Side-chain changes in a nanobody against a bacterial lyase family enzyme

The target was a bacterial enzyme of the catechol 2,3-dioxygenase-like lactoylglutathione lyase family.

Target sequence: MIEGLSHITFITRDLDKMEEVLTTILDAKKIYDSGDRTFSLSKERFFDIGGVWVAIMEGDPLSEKTYNHVAFKMGVDEYDDRLQRIRSLGLEIREGRSRVPGEGQSIYFYDYDNHMFELHSGTLEERLKRYAAG

Starting nanobody, numbered sequentially along the chain: QVQLQESGGGLVQAGGSLRLSCAASGYIFSIVSMGWYRQAPGKEREFVAAISSYGNAGYADSVKGRFTISRDNAKNTVYLQMNSLKPEDTAVYYCAAATLLGGKYNMYWGQGTQVTVSS

Every structure and binding outcome here came from prediction, and none was measured.

1. The first mutant carried Ser33Thr in CDR1, where the serine had rested against target Ser88 and hydrogen-bonded to its backbone. When this change entered the parent (the best design so far, initially the starting nanobody), predicted binding declined sharply. No reliable bound arrangement emerged. The added methyl group probably crowded a close fit.

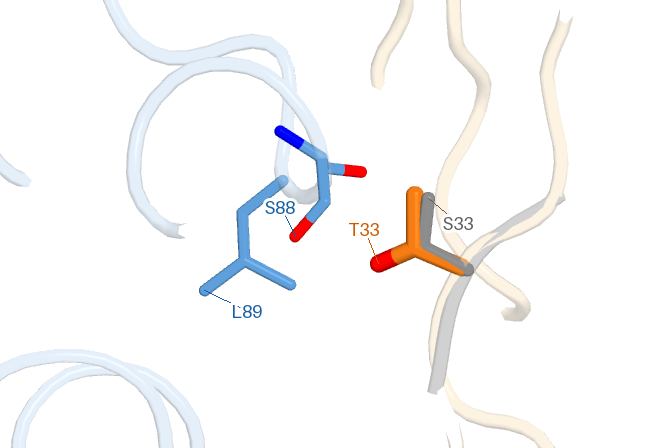
Ser33Thr is overlaid on the parent's pose near target Ser88 and Leu89, with the old side chain gray, the new one orange and target residues blue. In every panel, a dashed line is a polar contact in that particular model; the text follows the consensus of the predictions, so the two can differ.

2. Ser53Asn replaced a CDR2 serine that had hydrogen-bonded to target Glu20. Next to the parent, this mutant was predicted to bind worse. The asparagine only grazed Glu20, suggesting that its amide was poorly placed to take over the hydroxyl's bond.

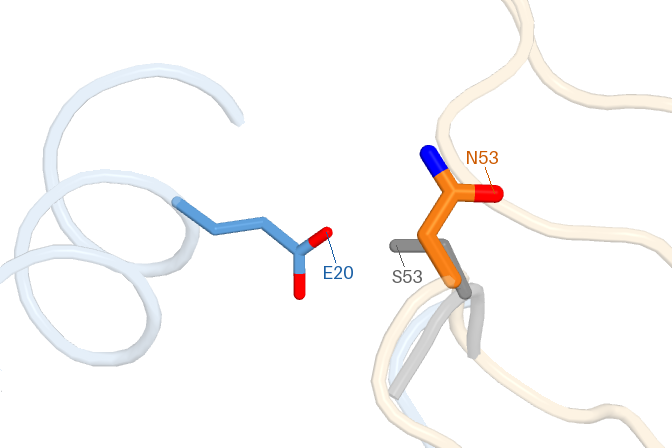
Ser53Asn is shown beside target Glu20.

3. Ser33Arg put a long, charged side chain where the binder's serine had bonded to the backbone of target Ser88. The mutant's affinity was estimated to be far below the parent's. It could not be placed confidently on the target. As with threonine, lack of room was the likely cause.

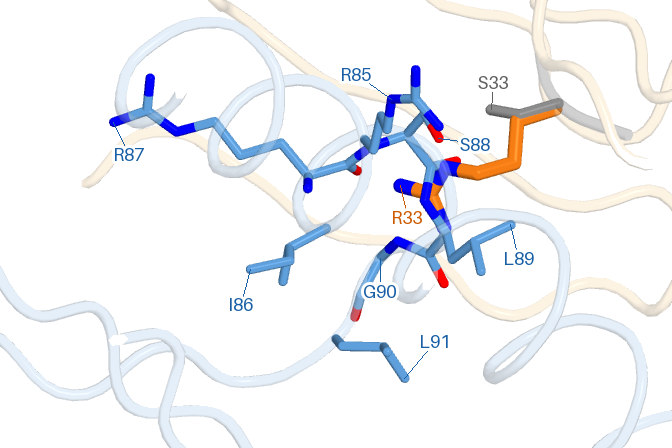
Ser33Arg is overlaid on the parent's pose along target Arg85 through Leu91.

4. Tyr54Lys removed a CDR2 ring that had lain against target Asp16, Lys17 and Glu20. Carrying this change, the binder was expected to bind much worse than the parent. Its position on the target became uncertain. Although two of those neighbors were acidic, a flexible, positive side chain apparently could not replace the ring's broad surface.

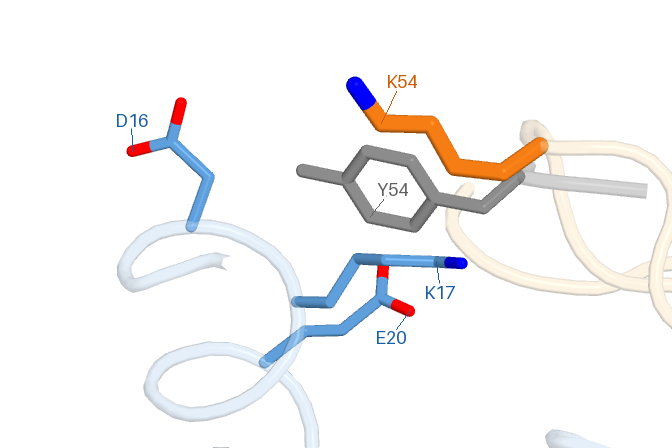
Tyr54Lys is superimposed on the parent's pose beside target Asp16, Lys17 and Glu20.

5. Tyr105Asp altered CDR3, where the tyrosine had packed against target Thr24, Gln84 and Arg85 and hydrogen-bonded to Gln84. With this change, modelled binding fell steeply from the parent's level. No dependable complex was obtained. Aspartate was probably too small to bridge these helical parts of the target, and its charge costly to bury.

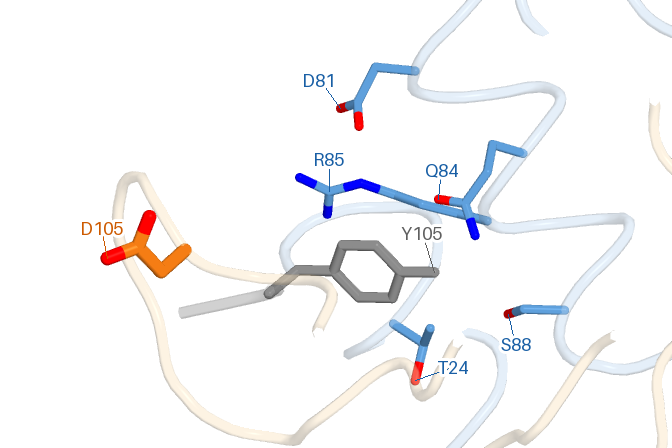
Tyr105Asp is overlaid on the parent's pose near target Thr24, Asp81, Gln84 and Arg85.

6. Tyr54Asp substituted an acid for the binder ring that had contacted target Asp16, Lys17 and Glu20. Compared with the parent, the mutant was predicted to bind far worse. Its contacts could not be assigned reliably. Repulsion from the target's acids may have contributed, but the similar result with lysine pointed to loss of the ring as the shared cause.

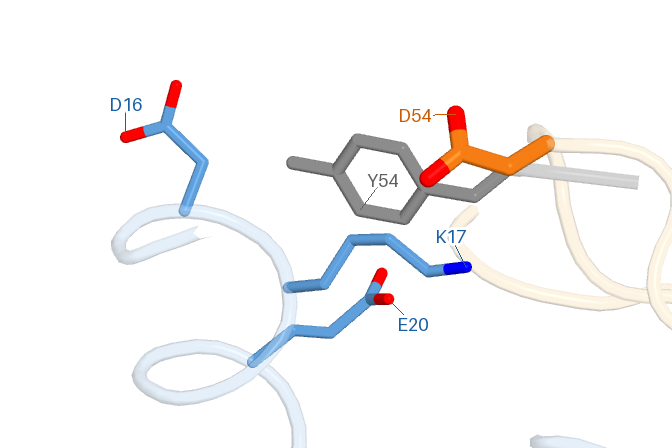
Tyr54Asp is shown with target Asp16, Lys17 and Glu20.

7. Ala57Ser added a hydroxyl to a CDR2 residue that had only brushed target Gly90. Estimated affinity was close to that of the parent, which was retained. Serine made the same marginal contact, so the hydroxyl seemed to have found no useful partner.

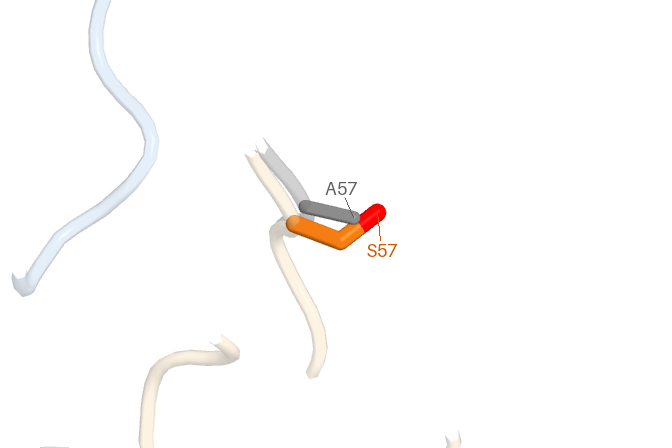
Ala57Ser is shown with no target residue near enough to draw.

8. Tyr105Arg replaced the binder tyrosine lying against target Thr24, Gln84 and Arg85. With arginine there, the binder was expected to bind far more weakly than the parent. No convincing binding geometry was found. Length apparently did not substitute for the ring, and a positive charge near Arg85 may have added a penalty.

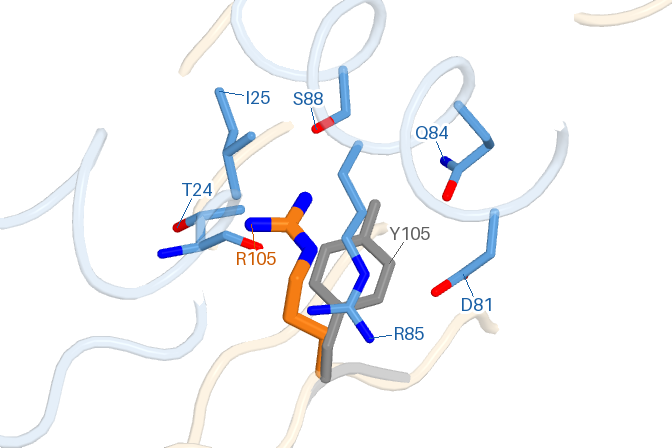
Tyr105Arg is superimposed on the parent's pose near target Thr24, Asp81, Gln84 and Arg85.

9. Leu100His exchanged a CDR3 leucine that had leaned on target Thr23. When it was introduced into the parent, predicted binding declined. Yet the histidine touched both Thr23 and Thr24 of the target and hydrogen-bonded to the Thr23 backbone, while binder Val32 gained packing against target Glu20. These added contacts did not explain the decline.

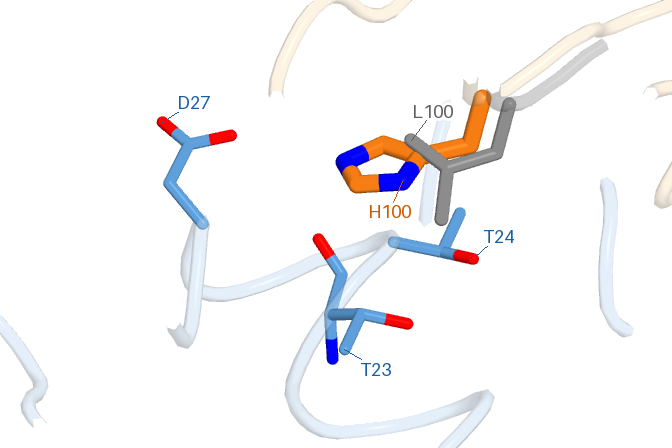
Leu100His is shown with target Thr23, Thr24 and Asp27.

10. Asn56Asp changed a CDR2 residue that had hydrogen-bonded to the backbone of target Leu89 and Gly90 and rested against target Tyr112. Next to the parent, the mutant was predicted to bind better, and it became the new parent. Aspartate gave up the backbone bonds, kept the Tyr112 contact and formed a salt bridge with target Lys17. That charge pairing, achieved with almost no change in size, probably outweighed the lost bonds.

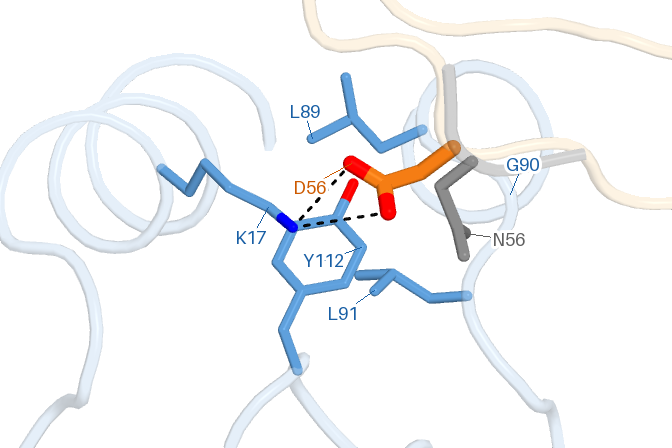
Asn56Asp is shown among target Lys17, Leu89, Gly90 and Tyr112.

11. Tyr105Leu, made in the parent now carrying Asp56, replaced the ring that had contacted target Thr24, Gln84 and Arg85. Affinity was estimated to be much lower than the parent's. The mutant had no well-defined placement, suggesting that hydrophobicity was insufficient without tyrosine's reach and flat shape.

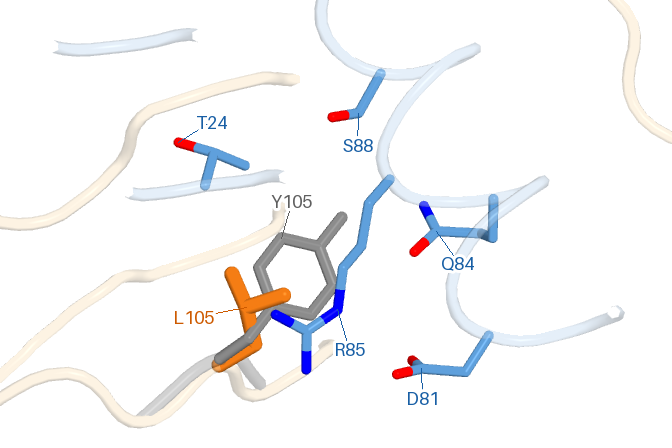
Tyr105Leu is overlaid on the parent's pose beside target Thr24, Gln84 and Arg85.

12. Val32Arg lengthened a CDR1 side chain that had made only faint contact with target Glu20, Thr24 and Leu89. Carrying it, the binder was expected to bind worse than the parent. The arginine packed against Glu20 and formed a salt bridge with it, but binder Ser53 lost its bond to that glutamate, and binder Tyr105 lost its bond and packing with target Gln84. The new pairing seemingly cost more in disturbed neighbors than it contributed.

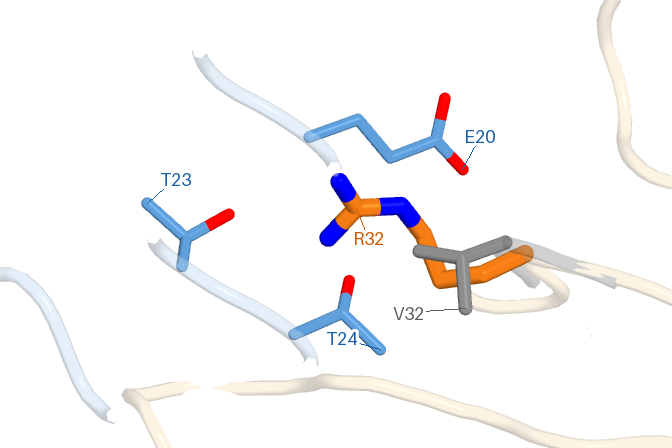
Val32Arg is shown with target Glu20, Thr23 and Thr24.

13. Ile51Leu reshaped a CDR2 residue that had scarcely reached target Ser88. On its introduction, computed binding held about steady, and the parent was kept. Leucine remained just as peripheral. Binder Val32 gained packing against target Glu20, while binder Tyr105 again lost its bond and packing with target Gln84, which suggested that this particular interaction was dispensable.

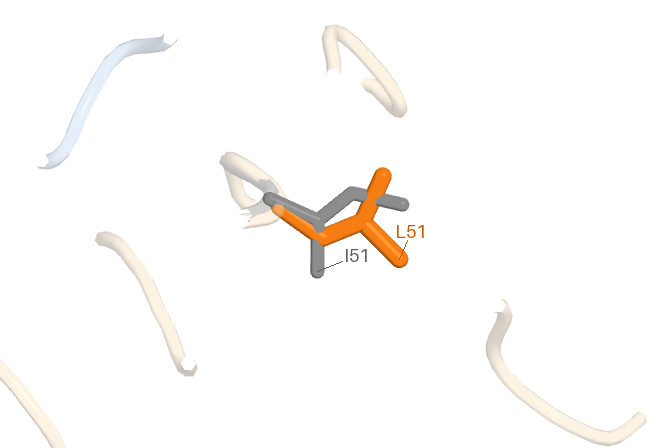
Ile51Leu appears without target residues, none being close enough to draw.

14. Ser53Arg replaced the binder serine that had hydrogen-bonded to target Glu20. Relative to the parent, this mutant was predicted to bind better, and it became the parent, with Asp56 retained. The arginine lay against Glu20 and formed a salt bridge with it. Binder Val32 also settled against Glu20, while binder Tyr54 lost its packing with target Asp16. Arginine probably helped here, unlike at position 32, because it upgraded this position's own link to the glutamate instead of displacing a neighbor's.

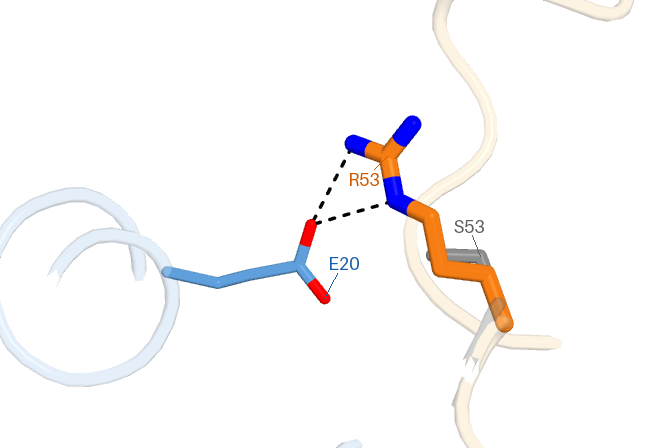
Ser53Arg is shown beside target Glu20.

15. Tyr105Asn removed the binder ring that, in this parent, had rested on target Thr24 and Arg85. The mutant's estimated affinity was far lower than the parent's. No trustworthy complex resulted. A neutral amide thus fared like aspartate, arginine and leucine, consistent with a need for a large aromatic surface.

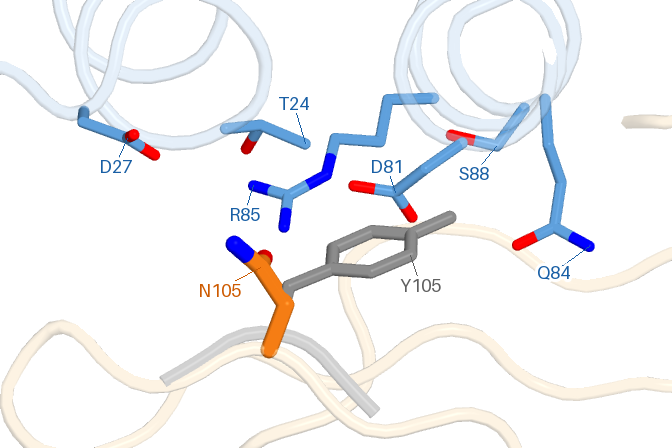
Tyr105Asn is superimposed on the parent's pose near target Thr24, Gln84 and Arg85.

16. Tyr54Lys was made again, now alongside Arg53 and Asp56, where the tyrosine had contacted target Lys17 and Glu20. Bearing this change, the binder was expected to bind much worse than the parent. Its placement was again unresolved, so the added salt bridges apparently could not compensate for the missing ring.

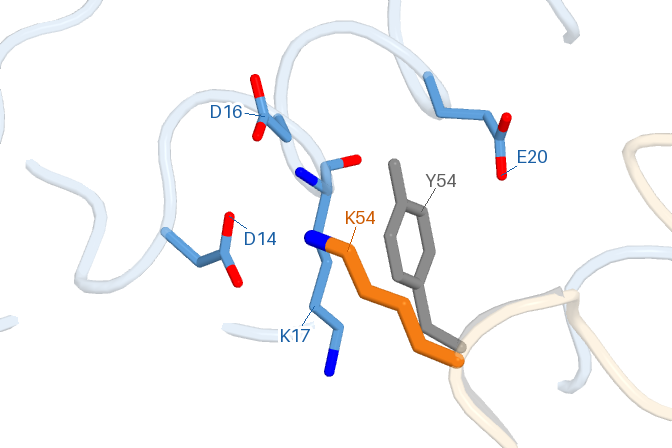
Tyr54Lys is overlaid on the parent's pose near target Asp14, Asp16, Lys17 and Glu20.

17. Ala57Thr enlarged the binder alanine that had lightly touched target Gly90. When it was introduced, predicted binding stayed about level, and the parent was retained. Like serine, threonine only skimmed Gly90, as would be expected of a tolerant position at the interface's edge.

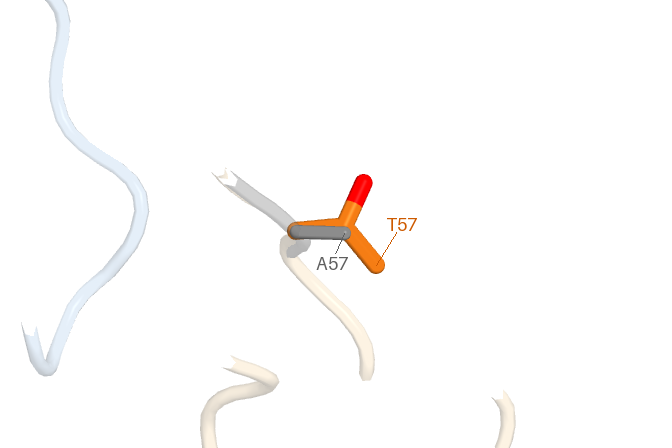
Ala57Thr is shown with no target residue within drawing range.

The best design overall combined Ser53Arg and Asn56Asp. It was predicted to bind far better than the starting nanobody, and its interface was modelled with confidence.

Final sequence: QVQLQESGGGLVQAGGSLRLSCAASGYIFSIVSMGWYRQAPGKEREFVAAISRYGDAGYADSVKGRFTISRDNAKNTVYLQMNSLKPEDTAVYYCAAATLLGGKYNMYWGQGTQVTVSS

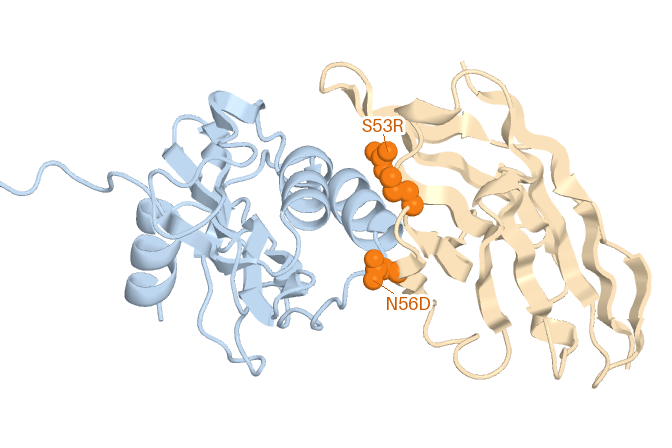
The whole final complex shows the target in pale blue and the binder in pale orange, with binder Arg53 and Asp56 as orange spheres.

Against this target, the predictions favored complementary charges in CDR2: arginine at binder position 53 for target Glu20, and aspartate at 56 for target Lys17. They also favored keeping the binder's aromatic Tyr54 against target Lys17 and Glu20, its Tyr105 against target Thr24 and Arg85, and its small Ser33 bonded to the backbone of target Ser88. At binder position 100, facing target Thr23, leucine was preferred to histidine. Binder Phe47, Ala50, Ser52 and Met107 contacted target Arg87, Ser88, Leu89 and Gln84, respectively, but were never varied.

The changes to avoid, by their large predicted losses, were enlarging binder Ser33 and replacing Tyr54 or Tyr105 with the nonaromatic residues tried. Asparagine at 53 and arginine at 32 were also disfavored, while modest changes at 51 and 57 made little difference. Extra contacts did not guarantee better predicted binding, since each had to be weighed against the interactions already in place.